The target is small ribosomal subunit protein eS17 from the DPANN group.

Target sequence: MGRIKTDMVKRVSIQLVETHPEKFSRNFERNKEALKGLAEVRSKKLRNVIAGYSVRLKRQSEEGTKSRRKKL

Starting nanobody (VHH), numbered sequentially along the chain: QVQLVESGGGSVQAGGSLRLSCAASGNTSSIITYGWFRQAPGKEREGVAALIPKIYIIYYADSVKGRFTVSLDNAKNTVYLQMNSLKPEDTALYYCAAANRLAKFDGLSDEEYDYWGQGTQVTVSA

This is the structural model for those sequences.
């Protein structure tokens, strides 16, 4: 996957998590199922990449919130 | 500039099928997102589906999931909306839209789109 496509997949993953924060979690299999309900994705590989990145986003958000309480 | 022309509208009985086409011309390589919208009389225009061609991701409104399918013919720069199991509630003027950017959300908000077709009428009788 080229650099431009990788950037777009990251942006789509952020879009999905921000639009449907309640449907995504730190659990990969749950996020894969949530993605099936939200979007049609041409390939399993791409779906897995988006689901995996969504786990990372949720982990960072939840861990960042706990770590950054003092900052904001 | 981008120009969009819809076709394939018509009248069918409930349970029937139609396939809409959206032919894009002009600077089609700049298109990042396509959208399908519809407007019933007296109602606000609502998003039906959105497609990101480069990575082939499609969003659907809940009201059409499982019944409508979007596809793309890259060689013809044409986006299709296959509408199955049609209901009287699907009666509307259907529009194709395009944007040179990724939508902030799922692409089902008409304010995210810059280019619009003239629309094609779909009528579903009971």
């Amino acid at each position: 996957m080229g650099r431009i496509k990788t950037d777009m997949v990251k942006r789509v993953s952020i879009q999905l998590v921000e639009t449907h924060p309640e449907k995504f979690s730190r659990n990969f299999e749950r996020n894969k199922e949530a993605l099936k309900g939200l979007a049609e994705v041409r390939s399993k590989k791409l779906r897995n990449v988006i689901a995996g990145y969504s786990v990372r986003l949720k982990r960072q958000s939840e861990e960042g919130t706990k770590s950054r309480r003092k900052k904001l | 500039q981008v120009q969009l022309v819809e076709s394939g509208g018509g009248s069918v009985q409930a349970g029937g099928s139609l396939r809409l086409s959206c032919a894009a011309s002009g600077n089609t390589s700049s298109i990042i997102t396509y959208g399908w919208f519809r407007q019933a009389p007296g109602k606000e225009r609502e998003g039906v589906a959105a497609l990101i061609p480069k990575i082939y991701i499609i969003y659907y409104a809940d009201s059409v999931k499982g019944r409508f399918t979007v596809s793309l013919d890259n060689a013809k720069n044409t986006v299709y909306l296959q509408m199955n199991s049609l209901k009287p509630e699907d009666t509307a003027l259907y529009y194709c839209a395009a944007a040179n950017r990724l939508a902030k959300f799922d692409g089902l908000s008409d304010e995210e789109y810059d280019y619009w077709g003239q629309g094609t009428q779909v009528t579903v009788s009971a």

All structures and binding outcomes described here are computer predictions rather than measurements.

## Step 1: Y56W + F105L

Y56W + F105L leaves computed binding essentially unchanged. In the binder's CDR2, Trp56 does what Tyr56 did, lying against target Arg42 and forming a main-chain hydrogen bond with it. In CDR3, Phe105 rested on target Thr19 and hydrogen-bonded through its backbone to Gln15, whereas Leu105 contacts target Leu16. Binder Ala103 also loses its backbone hydrogen bond to Gln15.

One aromatic residue appears able to replace another at position 56, and the new nonpolar contact may offset the lost ones. The starting sequence remains the working design.

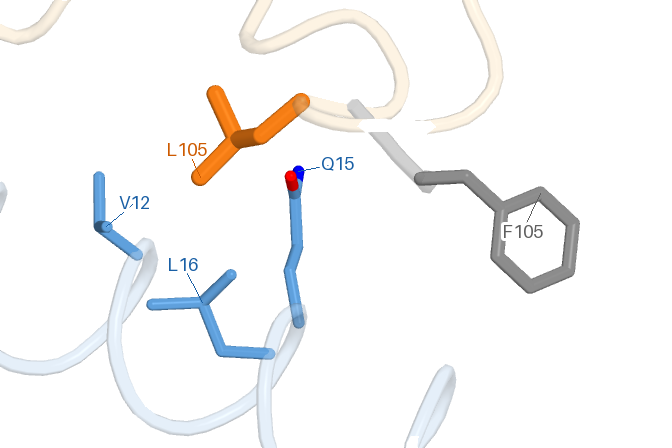
F105L near target Val12, Gln15 and Leu16, with the old binder laid onto the new pose; the old side chain is gray, the new one orange and the target's residues blue. Throughout, dashed lines are the polar contacts of just the one model drawn; the text goes by what most predictions agree on, which may be fewer bonds.

## Step 2: F105H + D106F

The CDR3 pair F105H + D106F is computed to be favorable. His105 gives up the contacts of Phe105 and only grazes target Gln15. Its neighbor moves the other way: Asp106 hardly reached target Gln15 and Thr19, but Phe106 lies against both, as well as Leu16 and His20.

A phenyl ring can cover this partly nonpolar helical surface without the cost of stripping water from a carboxylate. The contacts point to Phe106 as the likelier source of the gain, although the changes are not tested separately. Both enter the working design.

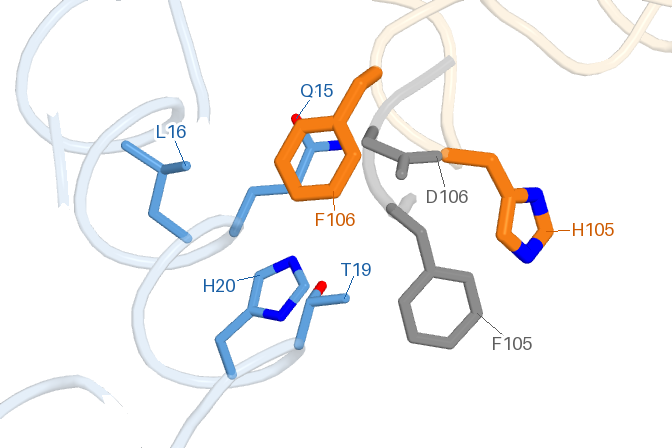
D106F and F105H beside target Gln15, Leu16, Thr19 and His20.

## Step 3: Y59D + F106L

Computed binding goes down sharply with Y59D + F106L. Binder Tyr59, in CDR2, rested on target Ala39, while the short, charged Asp59 only brushes Leu38. Leu106 keeps contact with target Gln15 and Leu16, adding Val12 and a backbone hydrogen bond to Gln15, but no longer covers Thr19 or His20. Elsewhere, binder Leu102 reaches Gln15, His105 hydrogen-bonds to Thr19, and Ile55 leaves target Val9.

Since CDR3 stays well engaged, replacing a ring with a charge beside nonpolar residues at position 59 is plausibly the greater cost. Neither change is kept.

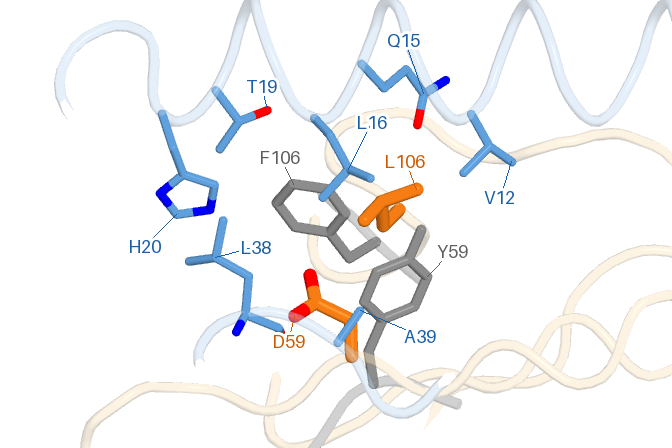
F106L and Y59D with target Val12, Gln15, Leu16, Thr19, His20, Leu38 and Ala39.

## Step 4: I55Y + I58N

I55Y + I58N is predicted to be severely damaging, and no reliable bound arrangement emerges. In the working design, CDR2 residue Ile55 sits on the target's helical Met8 and Val9, while Ile58 lies against Glu40 and pairs with its main chain.

Tyrosine may be too large for the first site. Asparagine could in principle keep the backbone bond at the second, but favors an extended strand less than isoleucine does. Without a dependable structure these remain conjectures, and both isoleucines stay.

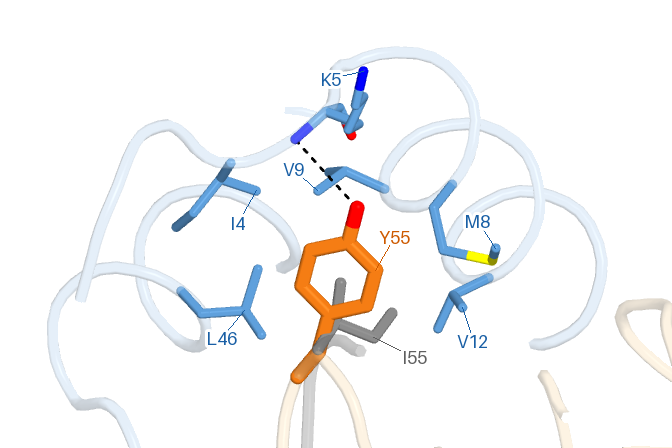
I55Y near target Ile4, Lys5, Met8, Val9, Val12 and Leu46.

## Step 5: Y56R + I57Y

The calculation disfavors Y56R + I57Y. Binder Arg56 still lies against target Arg42, as the tyrosine did, but now brings positive charges close together. Binder Ile57 contacted target Val12, Val41 and Leu46; Tyr57 keeps both valines and trades Leu46 for Ala39 and Ile50. Binder Tyr59 shifts from Ala39 to Leu38 and hydrogen-bonds to His20, while Phe106 gains a backbone bond to Gln15.

Charge repulsion is a reasonable explanation for the decline, and the larger ring at 57 may also displace its neighbors. The working design is unchanged.

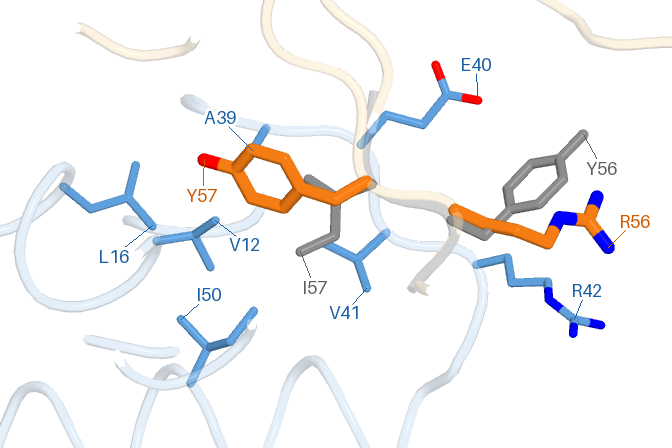
I57Y and Y56R with target Val12, Leu16, Ala39, Glu40, Val41, Arg42 and Ile50.

## Step 6: Y34V + L102F

Y34V + L102F is predicted to be advantageous. Binder position 34, in CDR1, has no persistent contact with the target as either tyrosine or valine. In CDR3, Leu102 touched only target Arg11, whereas Phe102 spreads across Met8, Arg11 and Val12.

These residues lie on one face of a helix, where a flat ring can cover nonpolar side chains and the aliphatic stem of the arginine. That broader coverage probably explains the gain, though an indirect effect of Val34 cannot be excluded. Both changes are carried forward.

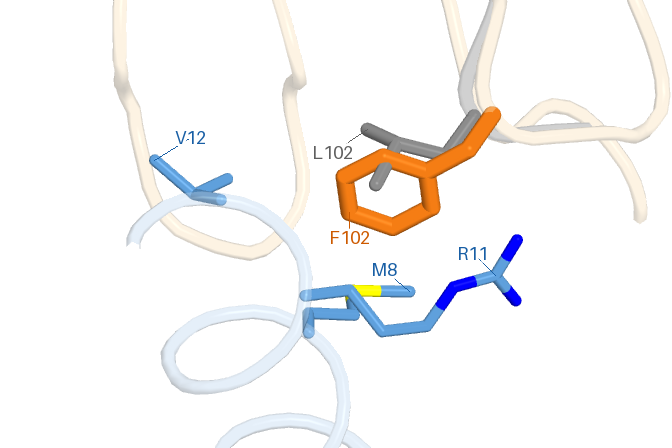
L102F beside target Met8, Arg11 and Val12.

## Step 7: K54Y + F106N

K54Y + F106N is computed to be strongly unfavorable. In CDR2, Tyr54 contacts target Met8 just as Lys54 did. Binder Asn106 hydrogen-bonds to target His20 but gives up the phenylalanine's coverage of the helix from Gln15 to His20. Binder Ile32 also loses Met8, and the main-chain bond between Tyr56 and target Arg42 disappears.

A polar contact seems a poor substitute for the ring at 106, and Tyr54 may additionally unsettle the surrounding loops. The pair is set aside.

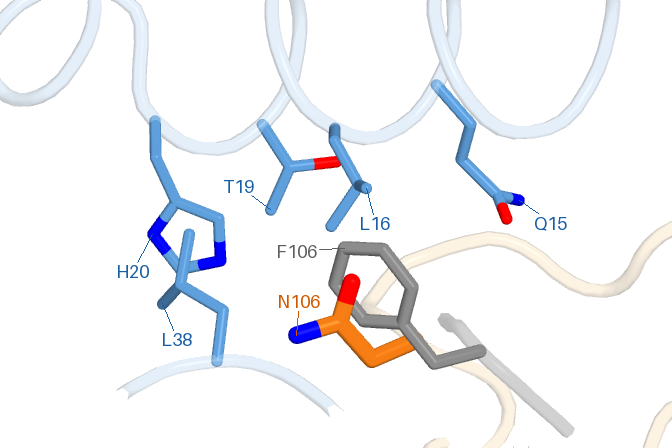
F106N with target Gln15, Leu16, Thr19, His20 and Leu38.

## Step 8: I57R + F102D

With I57R + F102D, computed binding falls steeply and the binder has no trustworthy placement. Binder Ile57 had been lodged against target Val12 and Val41, and Phe102 against Met8, Arg11 and Val12.

Both changes put a charge where a hydrophobic side chain met a largely nonpolar surface. Aspartate might in principle pair with Arg11, but nothing here supports such a rescue. Either change could be responsible, and neither is retained.

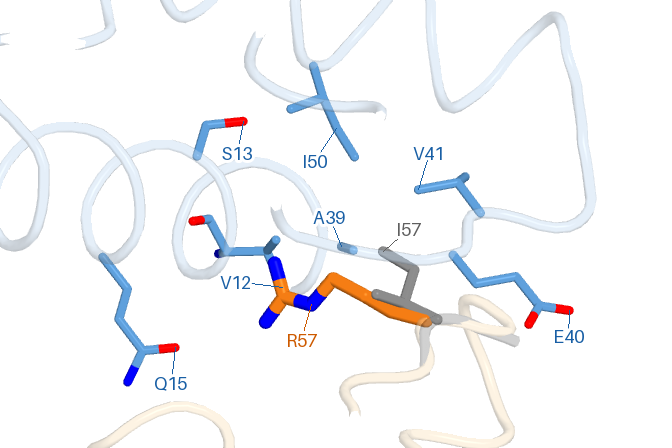
I57R, laid onto the earlier design's pose, near target Val12, Ser13, Gln15, Ala39, Glu40, Val41 and Ile50.

## Step 9: I57R + A103N

I57R + A103N is also heavily disfavored by the calculation, again without a credible complex. Binder Phe102 is intact this time, and the second change falls on Ala103, whose backbone hydrogen-bonded to target Gln15.

Asparagine could alter this part of CDR3, but the shared change draws suspicion to Arg57, which is long and charged where the target's valines offer no polar partner. The working design stands.

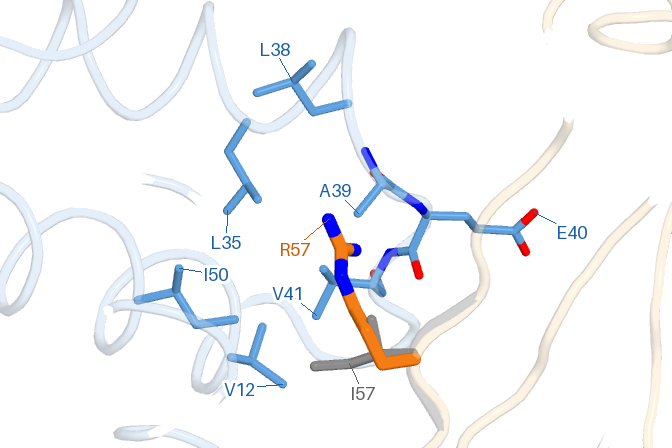
I57R on the earlier design's pose, with target Val12, Leu35, Leu38, Ala39, Glu40, Val41 and Ile50.

## Step 10: I57R + F102Y

A large drop in computed binding follows I57R + F102Y, and the complex once more cannot be modeled with confidence. Binder Tyr102 preserves the ring that covered target Met8, Arg11 and Val12, adding only a hydroxyl.

The same result beside so conservative a change strengthens the inference that arginine does not suit position 57. It says little about the accompanying changes themselves. Ile57 and Phe102 remain.

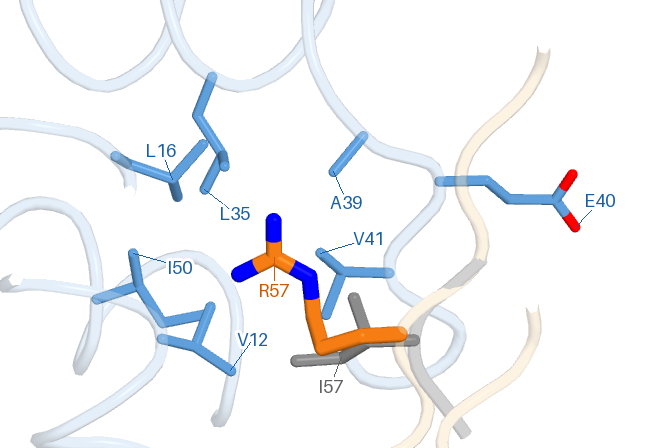
I57R superimposed on the earlier design's pose, among target Val12, Leu16, Leu35, Ala39, Glu40, Val41 and Ile50.

## Step 11: I57L + Y59Q

I57L + Y59Q is predicted to be very damaging. Binder Leu57 keeps target Val41 but exchanges Val12 for Ala39. Gln59 loses the tyrosine's contact with Ala39 and scarcely meets Leu38. Binder Ile55 also slips off target Lys5, and Phe106 off Gln15.

As in step 3, a polar replacement for Tyr59 fails to cover its nonpolar site. Leucine also lacks isoleucine's beta branch, which may matter for the extended shape of this CDR2 segment. Both changes are dropped.

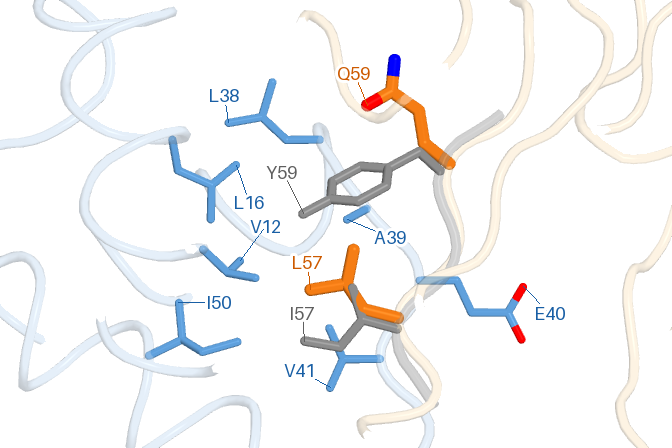
I57L and Y59Q with target Val12, Leu16, Leu38, Ala39, Glu40, Val41 and Ile50.

## Step 12: Y56F + F106K

The calculation strongly disfavors Y56F + F106K. Binder Phe56 stays against target Arg42, but the main-chain hydrogen bond is lost, and neighboring Ile57 leaves Val41. Lys106 makes only glancing contact with target His20 and Leu38, vacating the surface that Phe106 covered.

A flexible, charged side chain probably cannot replace the ring on this helix. The missing hydroxyl at 56 does not directly explain the loss of a backbone bond, so a shift in pose may be involved. Neither change is adopted.

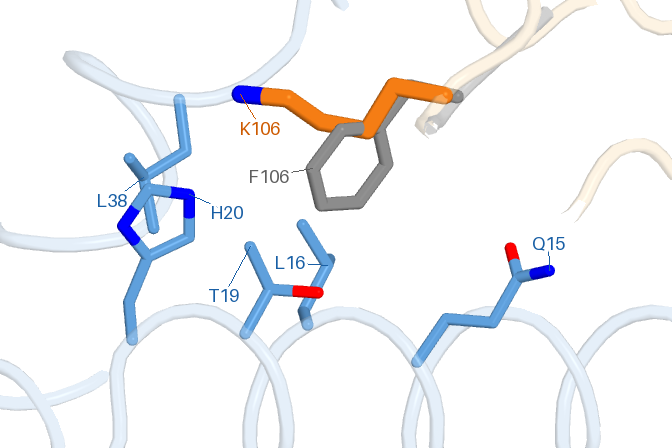
F106K near target Gln15, Leu16, Thr19, His20 and Leu38.

## Step 13: F102M + F106D

Computed binding goes down with F102M + F106D. Binder Met102 retains the phenylalanine's contacts with target Met8, Arg11 and Val12. Asp106, a return to the starting residue, makes no lasting contact. Binder Ile32 loses Met8, and Ile57 loses Val41.

Methionine appears to fill much the same space at 102, so the uncovered helix opposite 106 is the more evident cost, consistent with step 2. The working design keeps both phenylalanines.

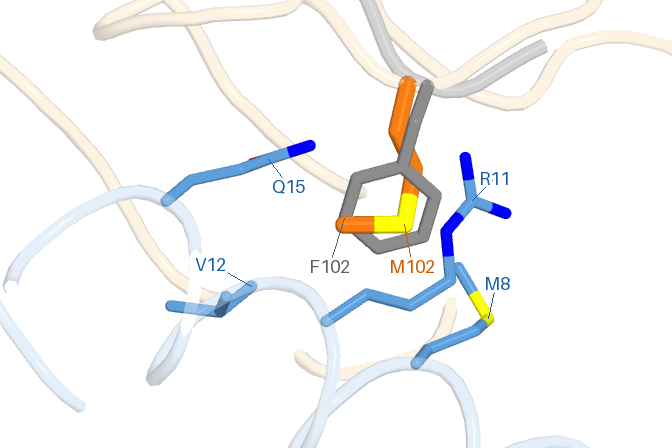
F102M beside target Met8, Arg11, Val12 and Gln15.

## Step 14: Y56W + Y59L

Y56W + Y59L is computed to be highly unfavorable. Binder Trp56 rests on target Arg42, this time without the main-chain bond. Leu59 keeps target Ala39 and adds Leu38, but binder Phe106 loses Gln15 and His20.

Trp56 was tolerated in step 1, albeit in a different background, which points toward Leu59. Its own contacts do not explain the drop. The tyrosine ring may help position CDR3, a role that hydrophobicity alone would not fill. Both tyrosines are retained.

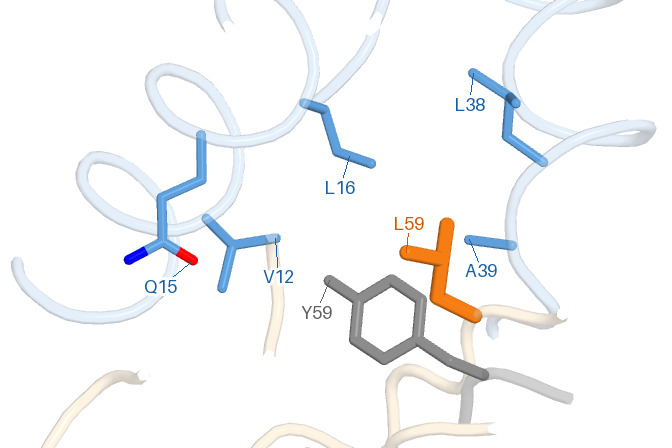
Y59L with target Val12, Gln15, Leu16, Leu38 and Ala39.

## Step 15: I57V + A103P

Computed binding goes up markedly with I57V + A103P. Binder Val57 keeps target Val41 and releases Val12, while Pro103 preserves the alanine's backbone hydrogen bond to Gln15. Binder Ile55 now reaches target Leu46, and Tyr56 gains a further hydrogen bond to Arg42, although Phe106 loses His20.

Valine keeps the nonpolar beta branch with less bulk, which may let CDR2 settle closer. Proline restricts the backbone and may hold CDR3 in its bound shape. The contributions cannot be separated, and both changes join the working design.

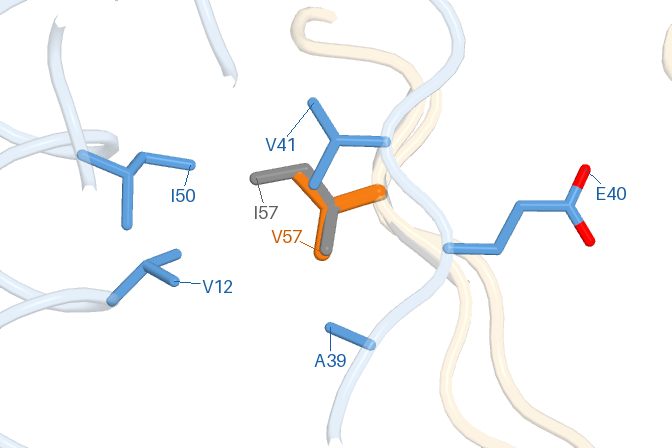
I57V among target Val12, Ala39, Glu40, Val41 and Ile50.

## Step 16: K54A + V57T

K54A + V57T is disfavored by the calculation. Binder Ala54 still touches target Met8. Thr57, however, only skims Ala39, Glu40 and Val41, where valine had sat firmly on Val41. The contact between binder Ile55 and target Leu46 disappears, as does the additional bond from Tyr56 to Arg42.

Threonine resembles valine in shape but replaces a methyl with a hydroxyl, suggesting that this site needs nonpolar character as well as fit. Shortening Lys54 may also contribute. Neither change is kept.

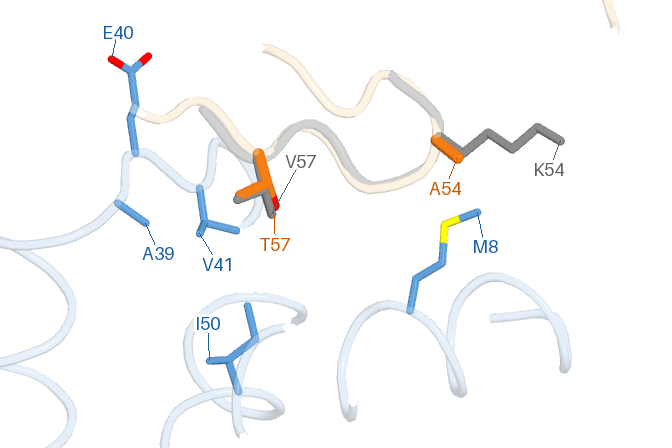
V57T and K54A with target Met8, Ala39, Glu40, Val41 and Ile50.

## The resulting design

The best design is that of step 15, which carries Y34V + I57V + L102F + A103P + F105H + D106F. Its predicted binding is far better than that of the starting nanobody, and its interface is modeled with confidence.

Final sequence: QVQLVESGGGSVQAGGSLRLSCAASGNTSSIITVGWFRQAPGKEREGVAALIPKIYVIYYADSVKGRFTVSLDNAKNTVYLQMNSLKPEDTALYYCAAANRFPKHFGLSDEEYDYWGQGTQVTVSA

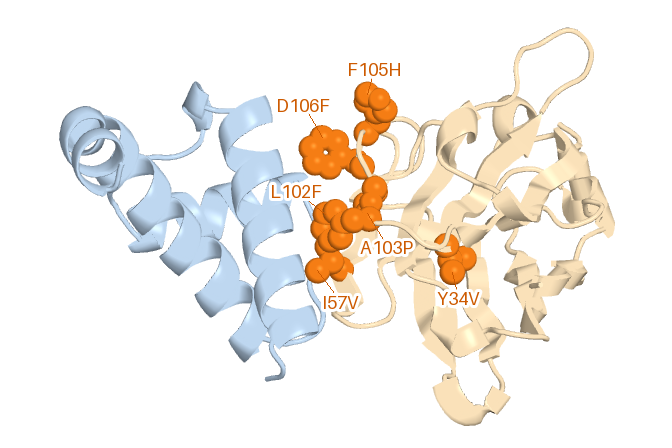
The whole final complex, with the target in pale blue, the binder in pale orange and the side chains that differ from the start as orange spheres.

## What the predictions favor

The predictions favor a binder that covers the target's helix from Lys5 to Thr19 with nonpolar side chains and pairs its backbone with the loop at Glu40 and Arg42. Because every step combines changes, individual preferences are inferences.

On the helix, the favored binder residues are Phe102 over Met8, Arg11, Val12 and Gln15, and Phe106 over Gln15, Leu16 and Thr19, with Pro103 between them bonding to Gln15. Binder Ile32 and Lys54 also contact Met8, and Ile55 spans Lys5, Met8, Val9 and Leu46.

Along the target's loop, the calculation favors an aromatic residue at binder position 56 against Arg42, a small, nonpolar, beta-branched residue at 57 against Val41, isoleucine at 58 against Glu40, and tyrosine at 59 over Ala39. Framework residues Tyr60 and Lys65, never varied here, add hydrogen bonds to target Glu40 and the backbone of Gly37.

The clearest thing to avoid is arginine at binder position 57. Predicted binding also falls in designs with threonine, leucine or tyrosine there, a positive charge facing target Arg42, or any tested replacement for Ile55, Ile58, Tyr59 or Phe106, including the nonpolar leucine at 59 and 106.